# Mutational analysis of a helical minibinder against an Rrf2 family regulator

The target is an Rrf2 family transcriptional regulator from Candidatus Marinimicrobia, possibly a single domain of that protein.

Target sequence: MTVLFSRKCEYALQGVLYLAQNRQRGNISAEEIATDLGISQDFISKTLQGLVKVGMIQSNRGKMGGFSLARDPESITLLEIVKIIDGNEAFENCVMGLPQCHSDSPCALHSKWQPLREAAQAMLSSTTVAQFEPSKTEVIFDR

Starting design, a 63-residue minibinder: SKEENERIARELEELRDALRFAHRIFFSIAELEGEFTEPSRAALRAAEDFIAEVDRLIAKYRA

Predicted starting complex, target first:
């Protein structure tokens, strides 16, 4: 059962944020990303290629090859990543996946679903990839 | 019926597990930011409230 996030979406988020945290290193191989995140190299490579297709990530070949961000990190929200991986309807499905979500049972869950969906969308839309780059405050003089 | 109530309780447990997964992702995002912003806190609270209600319903159907 998938609620809000698929496993693929989790790995896409982790991969993009890893590239943001390591942006100064340039291209990073799928092997290194997979090793550091503890996930399948084949799975992360295929997932990131999906983001290459839409222009969020760039991929290069050769000895200096790998993945890097292709867009300004300030222009990329976490919500955009979720929508690309899980589709534009990621937050529109009924919480239970039940064919009869309009039934009285479980009414308490139905009333809590919409606030949860809205809060999740607000968090993801207000969070950019740039927020995960190395801190600018790491170069603080006299503080 | 007892069988129907147990089936509903098992479905609620599956939903709870999926919500716990989503909650872990919210928490991981907040940790990587280095602070818990108000949007992040709101998402965590909403997931926790949902999980608490699911737990209450599971207990009800297995009572």
């Amino acid at each position: 059962m998938t609620v809000l996030f698929s496993r693929k979406c989790e790995y896409a988020l982790q991969g993009v944020l890893y590239l943001a945290q390591n942006r100064q290193r340039g291209n990073i191989s799928a092997e290194e990303i997979a090793t550091d995140l503890g996930i399948s190299q084949d799975f992360i490579s295929k997932t990131l290629q999906g983001l290459v297709k839409v222009g969020m990530i760039q991929s290069n070949r050769g000895k200096m090859g790998g993945f890097s961000l292709a867009r300004d990190p300030e222009s990329i929200t976490l919500l955009e990543i979720v929508k690309i991986i899980d589709g534009n309807e990621a937050f529109e499905n009924c919480v239970m996946g039940l064919p009869q979500c309009h039934s009285d049972s479980p009414c308490a869950l139905h009333s809590k679903w919409q606030p949860l969906r809205e809060a999740a969308q607000a968090m993801l839309s207000s969070t950019t990839v740039a927020q995960f780059e190395p801190s600018k405050t790491e170069v603080i003089f006299d503080r | 019926s007892k069988e129907e109530n147990e089936r509903i309780a098992r479905e609620l447990e599956e939903l709870r597990d999926a919500l716990r997964f989503a909650h872990r992702i919210f928490f991981s995002i907040a940790e990587l930011e280095g602070e818990f912003t108000e949007p992040s806190r709101a998402a965590l609270r909403a997931a926790e409230d949902f999980i608490a209600e699911v737990d209450r319903l599971i207990a009800k159907y297995r009572a």

The binder meets the target with two helices. Helix 1 runs from the target's N-terminal loop (Met1 to Ser6), past Arg7 and Glu10, toward Leu78, Met123 and Phe132. Helix 2 returns along target Met123, Ala119, Leu116, Trp113, Lys112 and Leu109. All structures and binding effects described here are computed rather than measured. Each design is made from, and compared with, the best one so far, called the working design.

## Design 1: F26V+S40F

With F26V+S40F, predicted binding drops sharply. Binder Phe26, in helix 1, originally rests against target Leu4, Phe5, Ala120 and Met123, and Ser40, in helix 2, against Met123. The variant cannot be placed reliably on the target, so its contacts are unknown. Either the smaller valine or the much bulkier phenylalanine could be responsible.

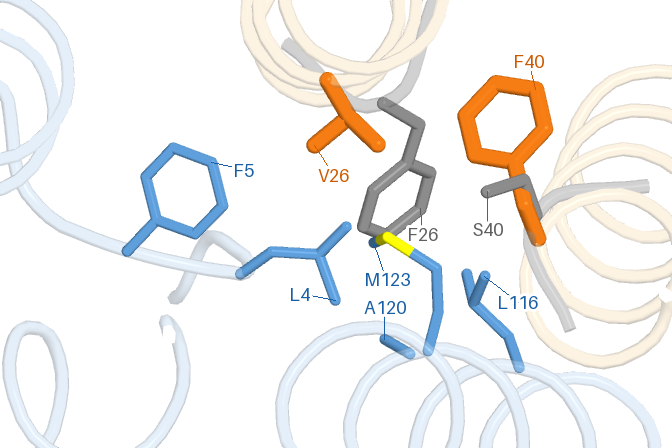
F26V+S40F near target Leu4, Phe5 and Met123, with old side chains in gray, new ones in orange and target residues in blue. These views use one predicted model apiece and draw its polar contacts as dashes; the description keeps to bonds found in a majority of the models.

## Design 2: L15I

The L15I variant is predicted to be detrimental. Binder Leu15, in helix 1, contacts target Met1, and isoleucine adds Val3 and Leu98. Farther along the helix, however, Ile25 loses target Glu10 and Glu33 loses Phe132. Branching close to the backbone may seat the helix less well.

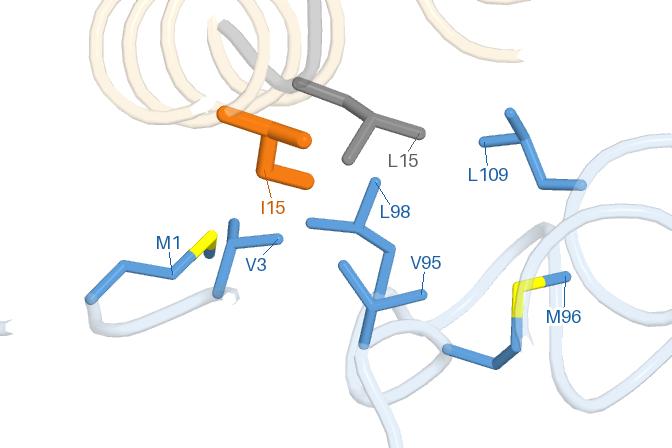
L15I among target Met1, Val3 and Leu98.

## Design 3: L12V+E14Q

The L12V+E14Q binder underperforms the working design by a wide predicted margin. In helix 1, Leu12 only grazes target Leu109 and Glu14 only grazes Met1, and neither replacement keeps a stable contact. Binder Phe21 also loses target Phe5. These modest changes do not readily explain so large an effect.

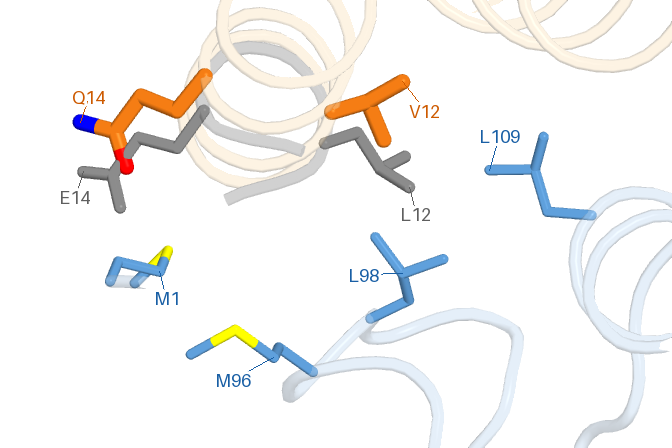
L12V+E14Q near target Met1 and Leu109.

## Design 4: F21H

With F21H, predicted binding goes up. Binder Phe21, midway along helix 1, lies across target Phe5, Ser6, Arg7 and Glu10. Histidine gives up most of that surface but hydrogen-bonds to Glu10, and binder Phe26 gains target Leu116. A polar ring plausibly suits the neighboring carboxylate in this background. This becomes the working design.

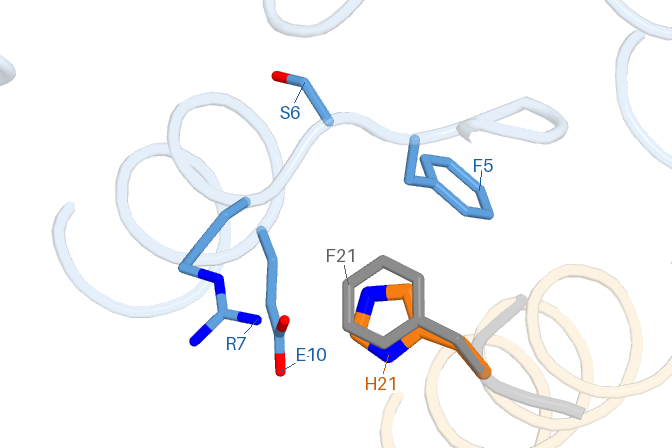
F21H beside target Phe5, Ser6, Arg7 and Glu10.

## Design 5: L15I+E53D

The L15I+E53D variant is predicted to be strongly detrimental. Binder Leu15 now contacts target Met1, Leu98 and Leu109, whereas isoleucine meets Met1 and Met96. In helix 2, Asp53 forms a salt bridge with target Lys112 in place of Glu53's packing against Ala108 and Lys112. The loss agrees with the earlier L15I result, although the aspartate may contribute.

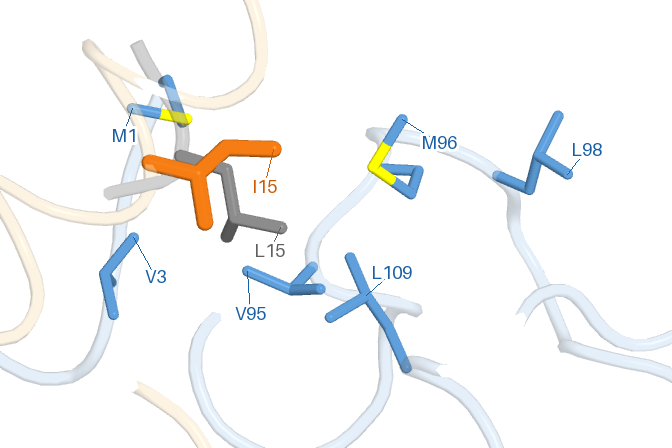
L15I near target Met1, Met96, Leu98 and Leu109.

## Design 6: E53Q

The E53Q binder underperforms the working design in the prediction. Glutamine retains the contacts with target Ala108 and Lys112 and adds Leu109, while binder Phe26 loses target Leu116. Removing a negative charge beside the lysine may be the cost, though Design 5 suggests that charge alone is no guarantee.

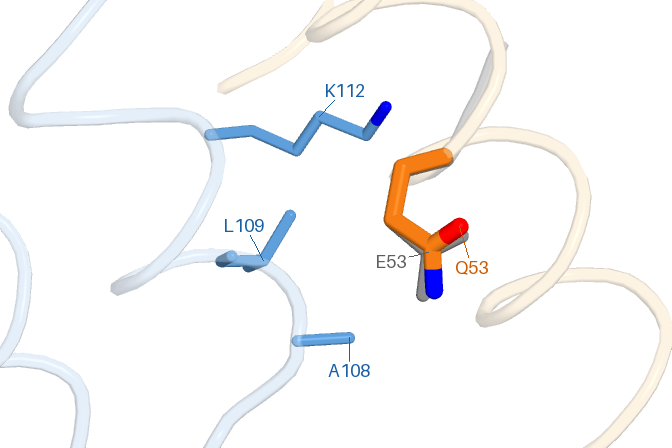
E53Q beside target Ala108, Leu109 and Lys112.

## Design 7: E11R+E33K

With E11R+E33K, predicted binding rises. The mutations replace acidic residues with basic ones toward opposite ends of helix 1. Binder Arg11 remains peripheral, brushing target Met1, Gly97 and Pro99, and Lys33 leans on Phe132 as the glutamate did. The contacts do not explain the gain or assign it to either mutation. Both are carried forward.

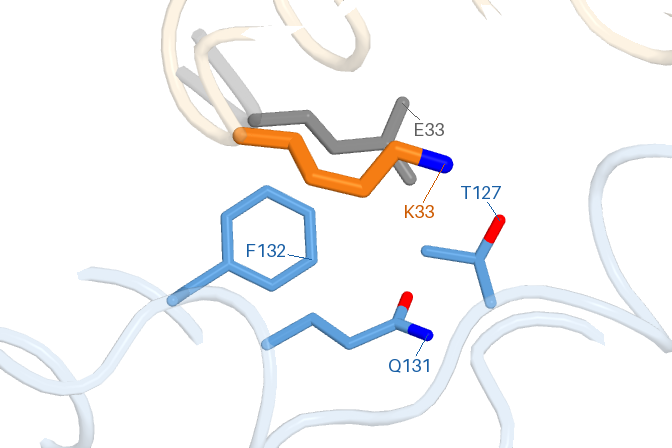
E33K near target Thr127, Gln131 and Phe132.

## Design 8: P39A+F50A

The P39A+F50A variant is predicted to be detrimental. In helix 2, Ala39 preserves the proline's contact with target Met123. Binder Phe50 covers target Leu109, Lys112, Trp113 and Leu116, a patch that alanine scarcely reaches. Lost hydrophobic burial is the likelier cause, but F50A is not tested alone.

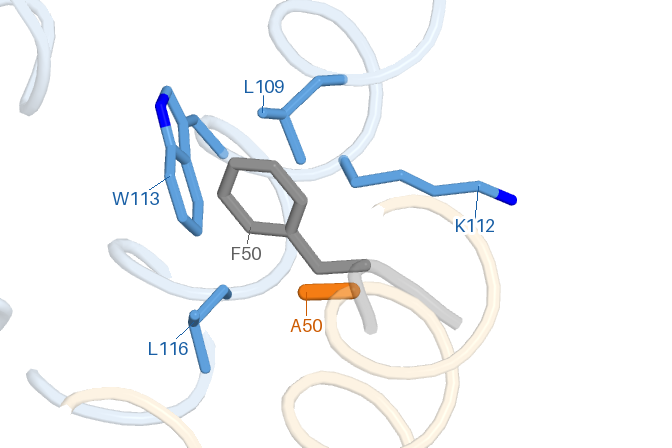
F50A facing target Leu109, Lys112, Trp113 and Leu116.

## Design 9: H21F+F26L

The H21F+F26L binder is predicted to outperform the working design. Restoring Phe21 trades the hydrogen bond to target Glu10 for packing on Phe5, Ser6 and Glu10. Binder Leu26 keeps only target Phe5 from the broad footprint of Phe26, while Ala22 gains target Leu4 and Ala47 gains Leu116. The smaller leucine may let its neighbors settle closer, and the preferred ring at position 21 may depend on it. The pair enters the working design.

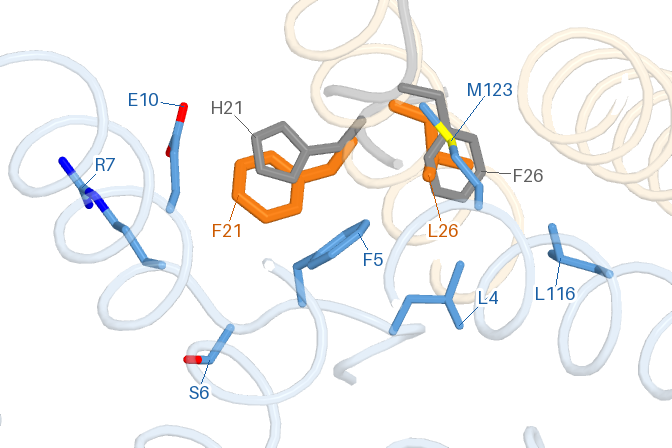
H21F+F26L near target Leu4, Phe5, Ser6, Glu10 and Leu116.

## Design 10: R24H+A43M

With R24H+A43M, predicted binding falls steeply. Binder Arg24, in helix 1, forms a salt bridge with target Glu10, whereas histidine has no lasting contact. In helix 2, Ala43 sits against target Ala119 and Met123, and methionine shifts to Ala119 and Ala120. Binder Phe21 also loses target Phe5 and Ser6. Either the lost charge pair or crowding at position 43 could account for this.

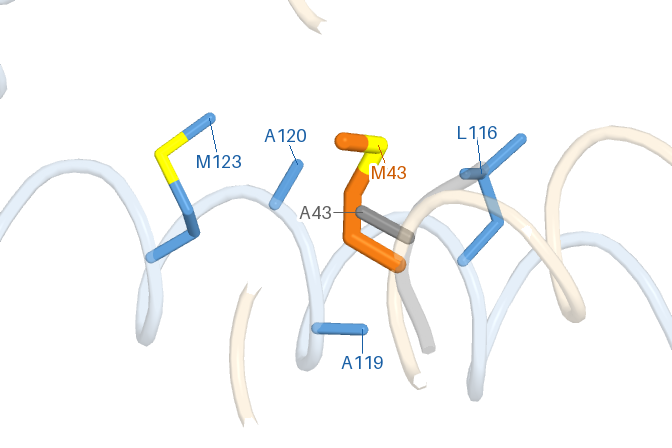
A43M against target Ala119, Ala120 and Met123.

## Design 11: A22M+I29V

The A22M+I29V variant is predicted to be highly detrimental. Binder Ala22 fits against target Val3, Leu4 and Phe5, while methionine leaves Val3 and extends to Leu116 and Ala120. Shortening Ile29 to valine keeps target Met123 but exchanges Leu78 for Thr127. Binder Leu15 and Ala18 both lose target Met1, suggesting that helix 1 is displaced.

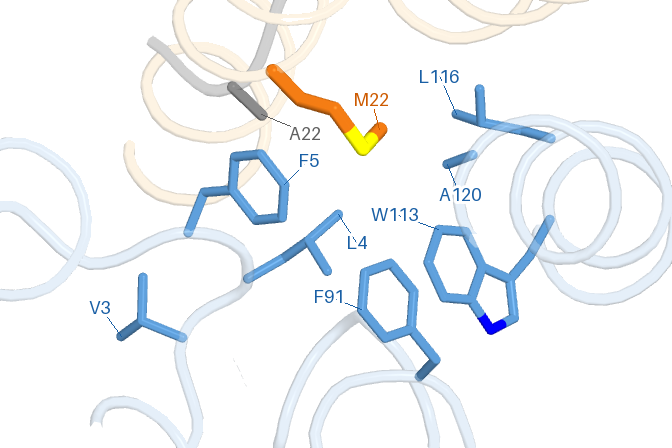
A22M among target Val3, Leu4, Phe5, Leu116 and Ala120.

## Design 12: I29L+S40E

The I29L+S40E binder is predicted to perform like the working design. Binder Leu29 contacts target Leu78 and Met123 just as isoleucine does, and Glu40 keeps the serine's contact with Met123. The hydrophobic patch appears to accept either isomer at position 29. Neither mutation is retained.

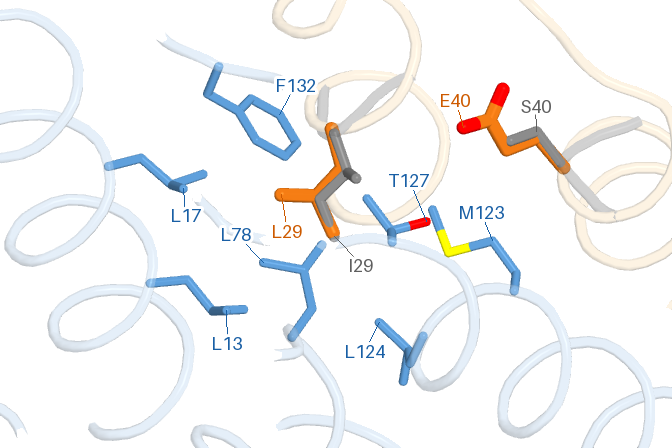
I29L+S40E near target Leu78 and Met123.

## Design 13: L15R+A46K

With L15R+A46K, predicted binding goes down markedly. Binder Arg15 keeps target Met1 and hydrogen-bonds to the Met96 backbone, but abandons the leucine's contacts with Val95 and Leu109. In helix 2, Ala46 touches target Leu116, and lysine spreads to Pro115 and Ala119 as well. Both mutations put charge against nonpolar surface, which is probably unfavorable.

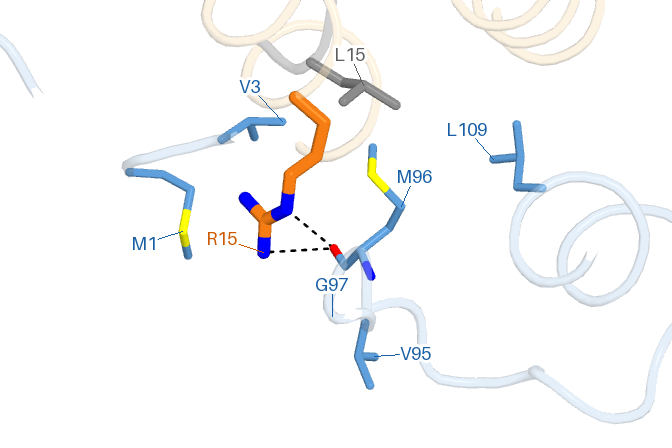
L15R near target Met1, Val95, Met96 and Leu109.

## Design 14: R24Q

The R24Q variant is inconsequential for predicted binding and is not adopted. Binder Gln24 loses the salt bridge to target Glu10 and only skims Arg143. The bridge therefore seems dispensable, which points toward A43M as the larger problem in Design 10 without establishing it.

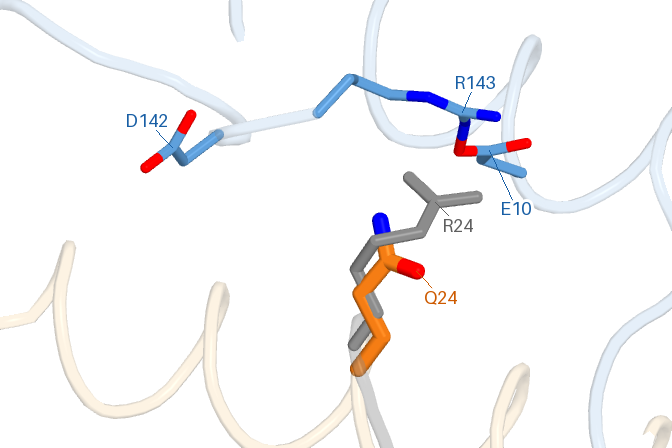
R24Q near target Glu10 and Arg143.

## Design 15: R11Y

The R11Y binder matches the working design in the prediction. Binder Arg11 lightly touches target Met1 and Met96. Tyrosine packs against Met1, Met96, Gly97 and Leu98 and hydrogen-bonds to the Met96 backbone. Extra contact at this edge apparently adds little, and Arg11 stays.

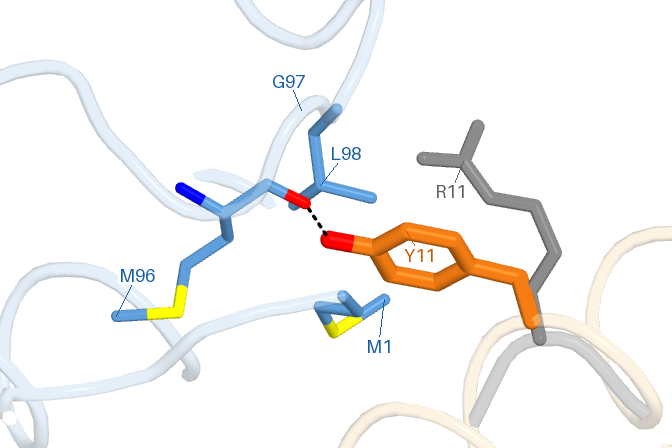
R11Y against target Met1, Met96, Gly97 and Leu98.

## Design 16: L12F+F21P

With L12F+F21P, predicted binding drops heavily. Binder Phe12 keeps the leucine's contact with target Leu109. Pro21 gives up target Phe5 and Ser6 and hardly reaches Glu10, and binder Ile25 loses Phe5 too. Proline removes the aromatic ring and lacks the backbone NH needed within a helix, making it the more likely cause.

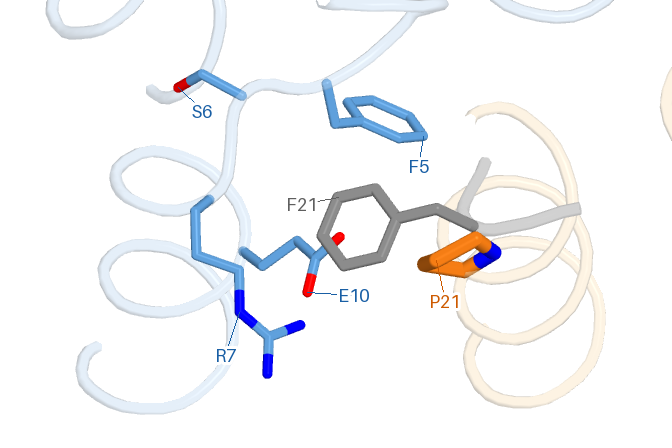
F21P beside target Phe5, Ser6 and Glu10.

## Design 17: F21I+A43G

The F21I+A43G variant is predicted to be severely detrimental. Binder Ile21 holds none of the ring's contacts with target Phe5, Ser6 and Glu10. Gly43 loses target Met123 and only brushes Leu116 and Ala119. Both helices thus give up packing, and glycine may also destabilize helix 2.

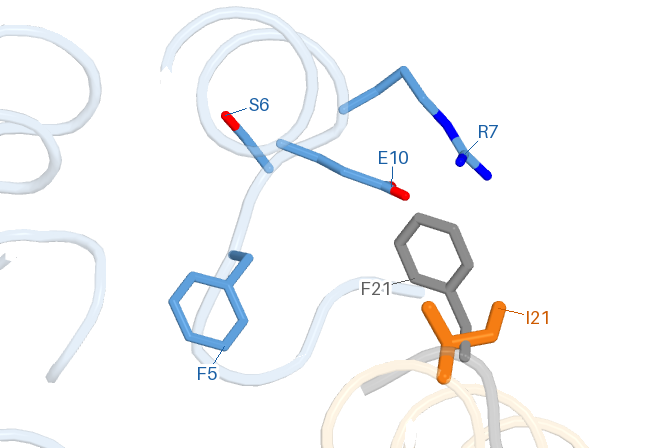
F21I beside target Phe5, Ser6 and Glu10.

## Design 18: R11I+E14D

The R11I+E14D binder performs about as well as the working design in the prediction. Binder Ile11 makes only glancing contact with target Met1 and Leu98, and Asp14 grazes Met1 as glutamate does. Together with R11Y, this suggests that position 11 needs no positive charge. Neither mutation is kept.

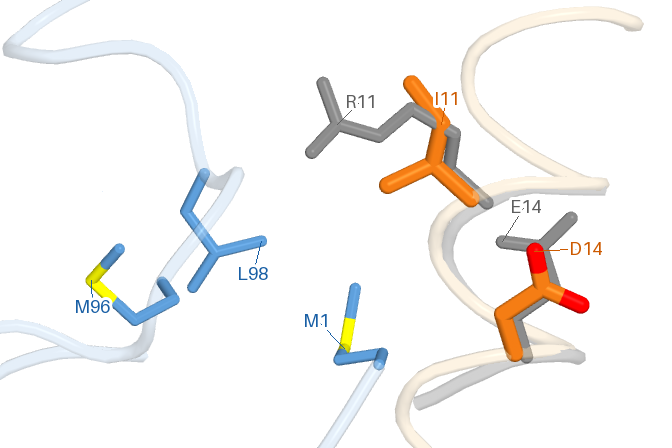
R11I+E14D near target Met1, Met96 and Leu98.

## Design 19: A47Y

With A47Y, predicted binding falls sharply. Binder Ala47, in helix 2, rests on target Leu116. Tyrosine adds Leu4, Trp113 and a hydrogen bond to the Leu116 backbone, but binder Pro39, Ala43 and Ala46 lose target Met123, Ala119 and Leu116, respectively. The large ring probably props helix 2 away from the target.

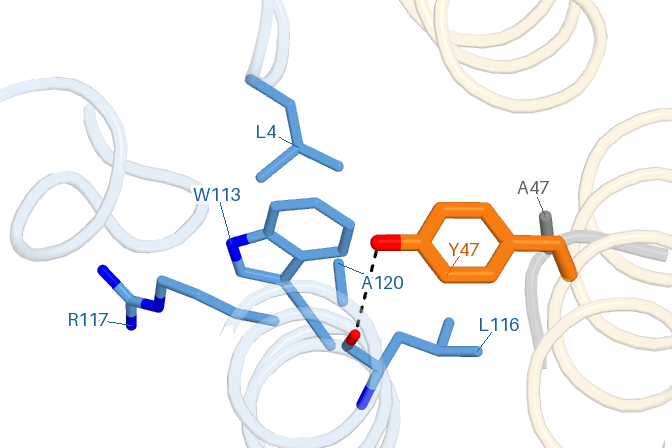
A47Y among target Leu4, Trp113 and Leu116.

## The resulting binder

Design 9 is the best overall, with a confidently modeled interface and much better predicted binding than the starting design. It carries E11R+F26L+E33K, position 21 having returned to phenylalanine.

Final sequence: SKEENERIARRLEELRDALRFAHRILFSIAELKGEFTEPSRAALRAAEDFIAEVDRLIAKYRA

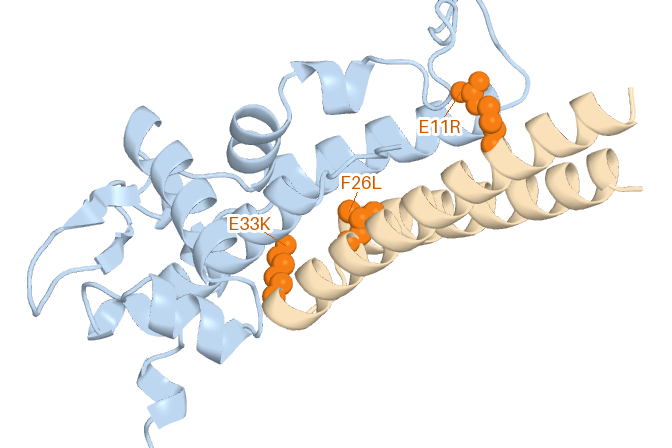
The final complex, with the target in pale blue, the binder in pale orange and the side chains that differ from the start as orange spheres.

## What the target wants from a binder

The predictions favor a closely fitted, largely hydrophobic face on both helices. In helix 1, they favor leucine at position 15 against target Met1, Val95 and Leu109, and an aromatic ring at 21 near Glu10, either histidine with Phe26 or phenylalanine with Leu26. Binder Ile25 and Leu26 cover target Phe5, and isoleucine or leucine at 29 meets Leu78 and Met123. Binder Lys33 contacts target Thr127 and Phe132 and hydrogen-bonds to Gln131 in the final model, although its benefit is not isolated.

In helix 2, the predictions favor a large hydrophobic residue at 50, over target Val95, Leu109 and Trp113, and glutamate at 53 beside Lys112. Alanine appears best where the helices approach the target closely, at binder positions 22, 43, 46 and 47, though only 47 is tested alone. Positions 11 and 24 are more permissive.

The changes to avoid are bulk at those alanine positions, isoleucine at 15 and, on the evidence of paired mutations, charge against the nonpolar patches and proline or glycine within the contacting helices. An added hydrogen bond or salt bridge does not by itself improve predicted binding, especially when neighboring residues lose their fit.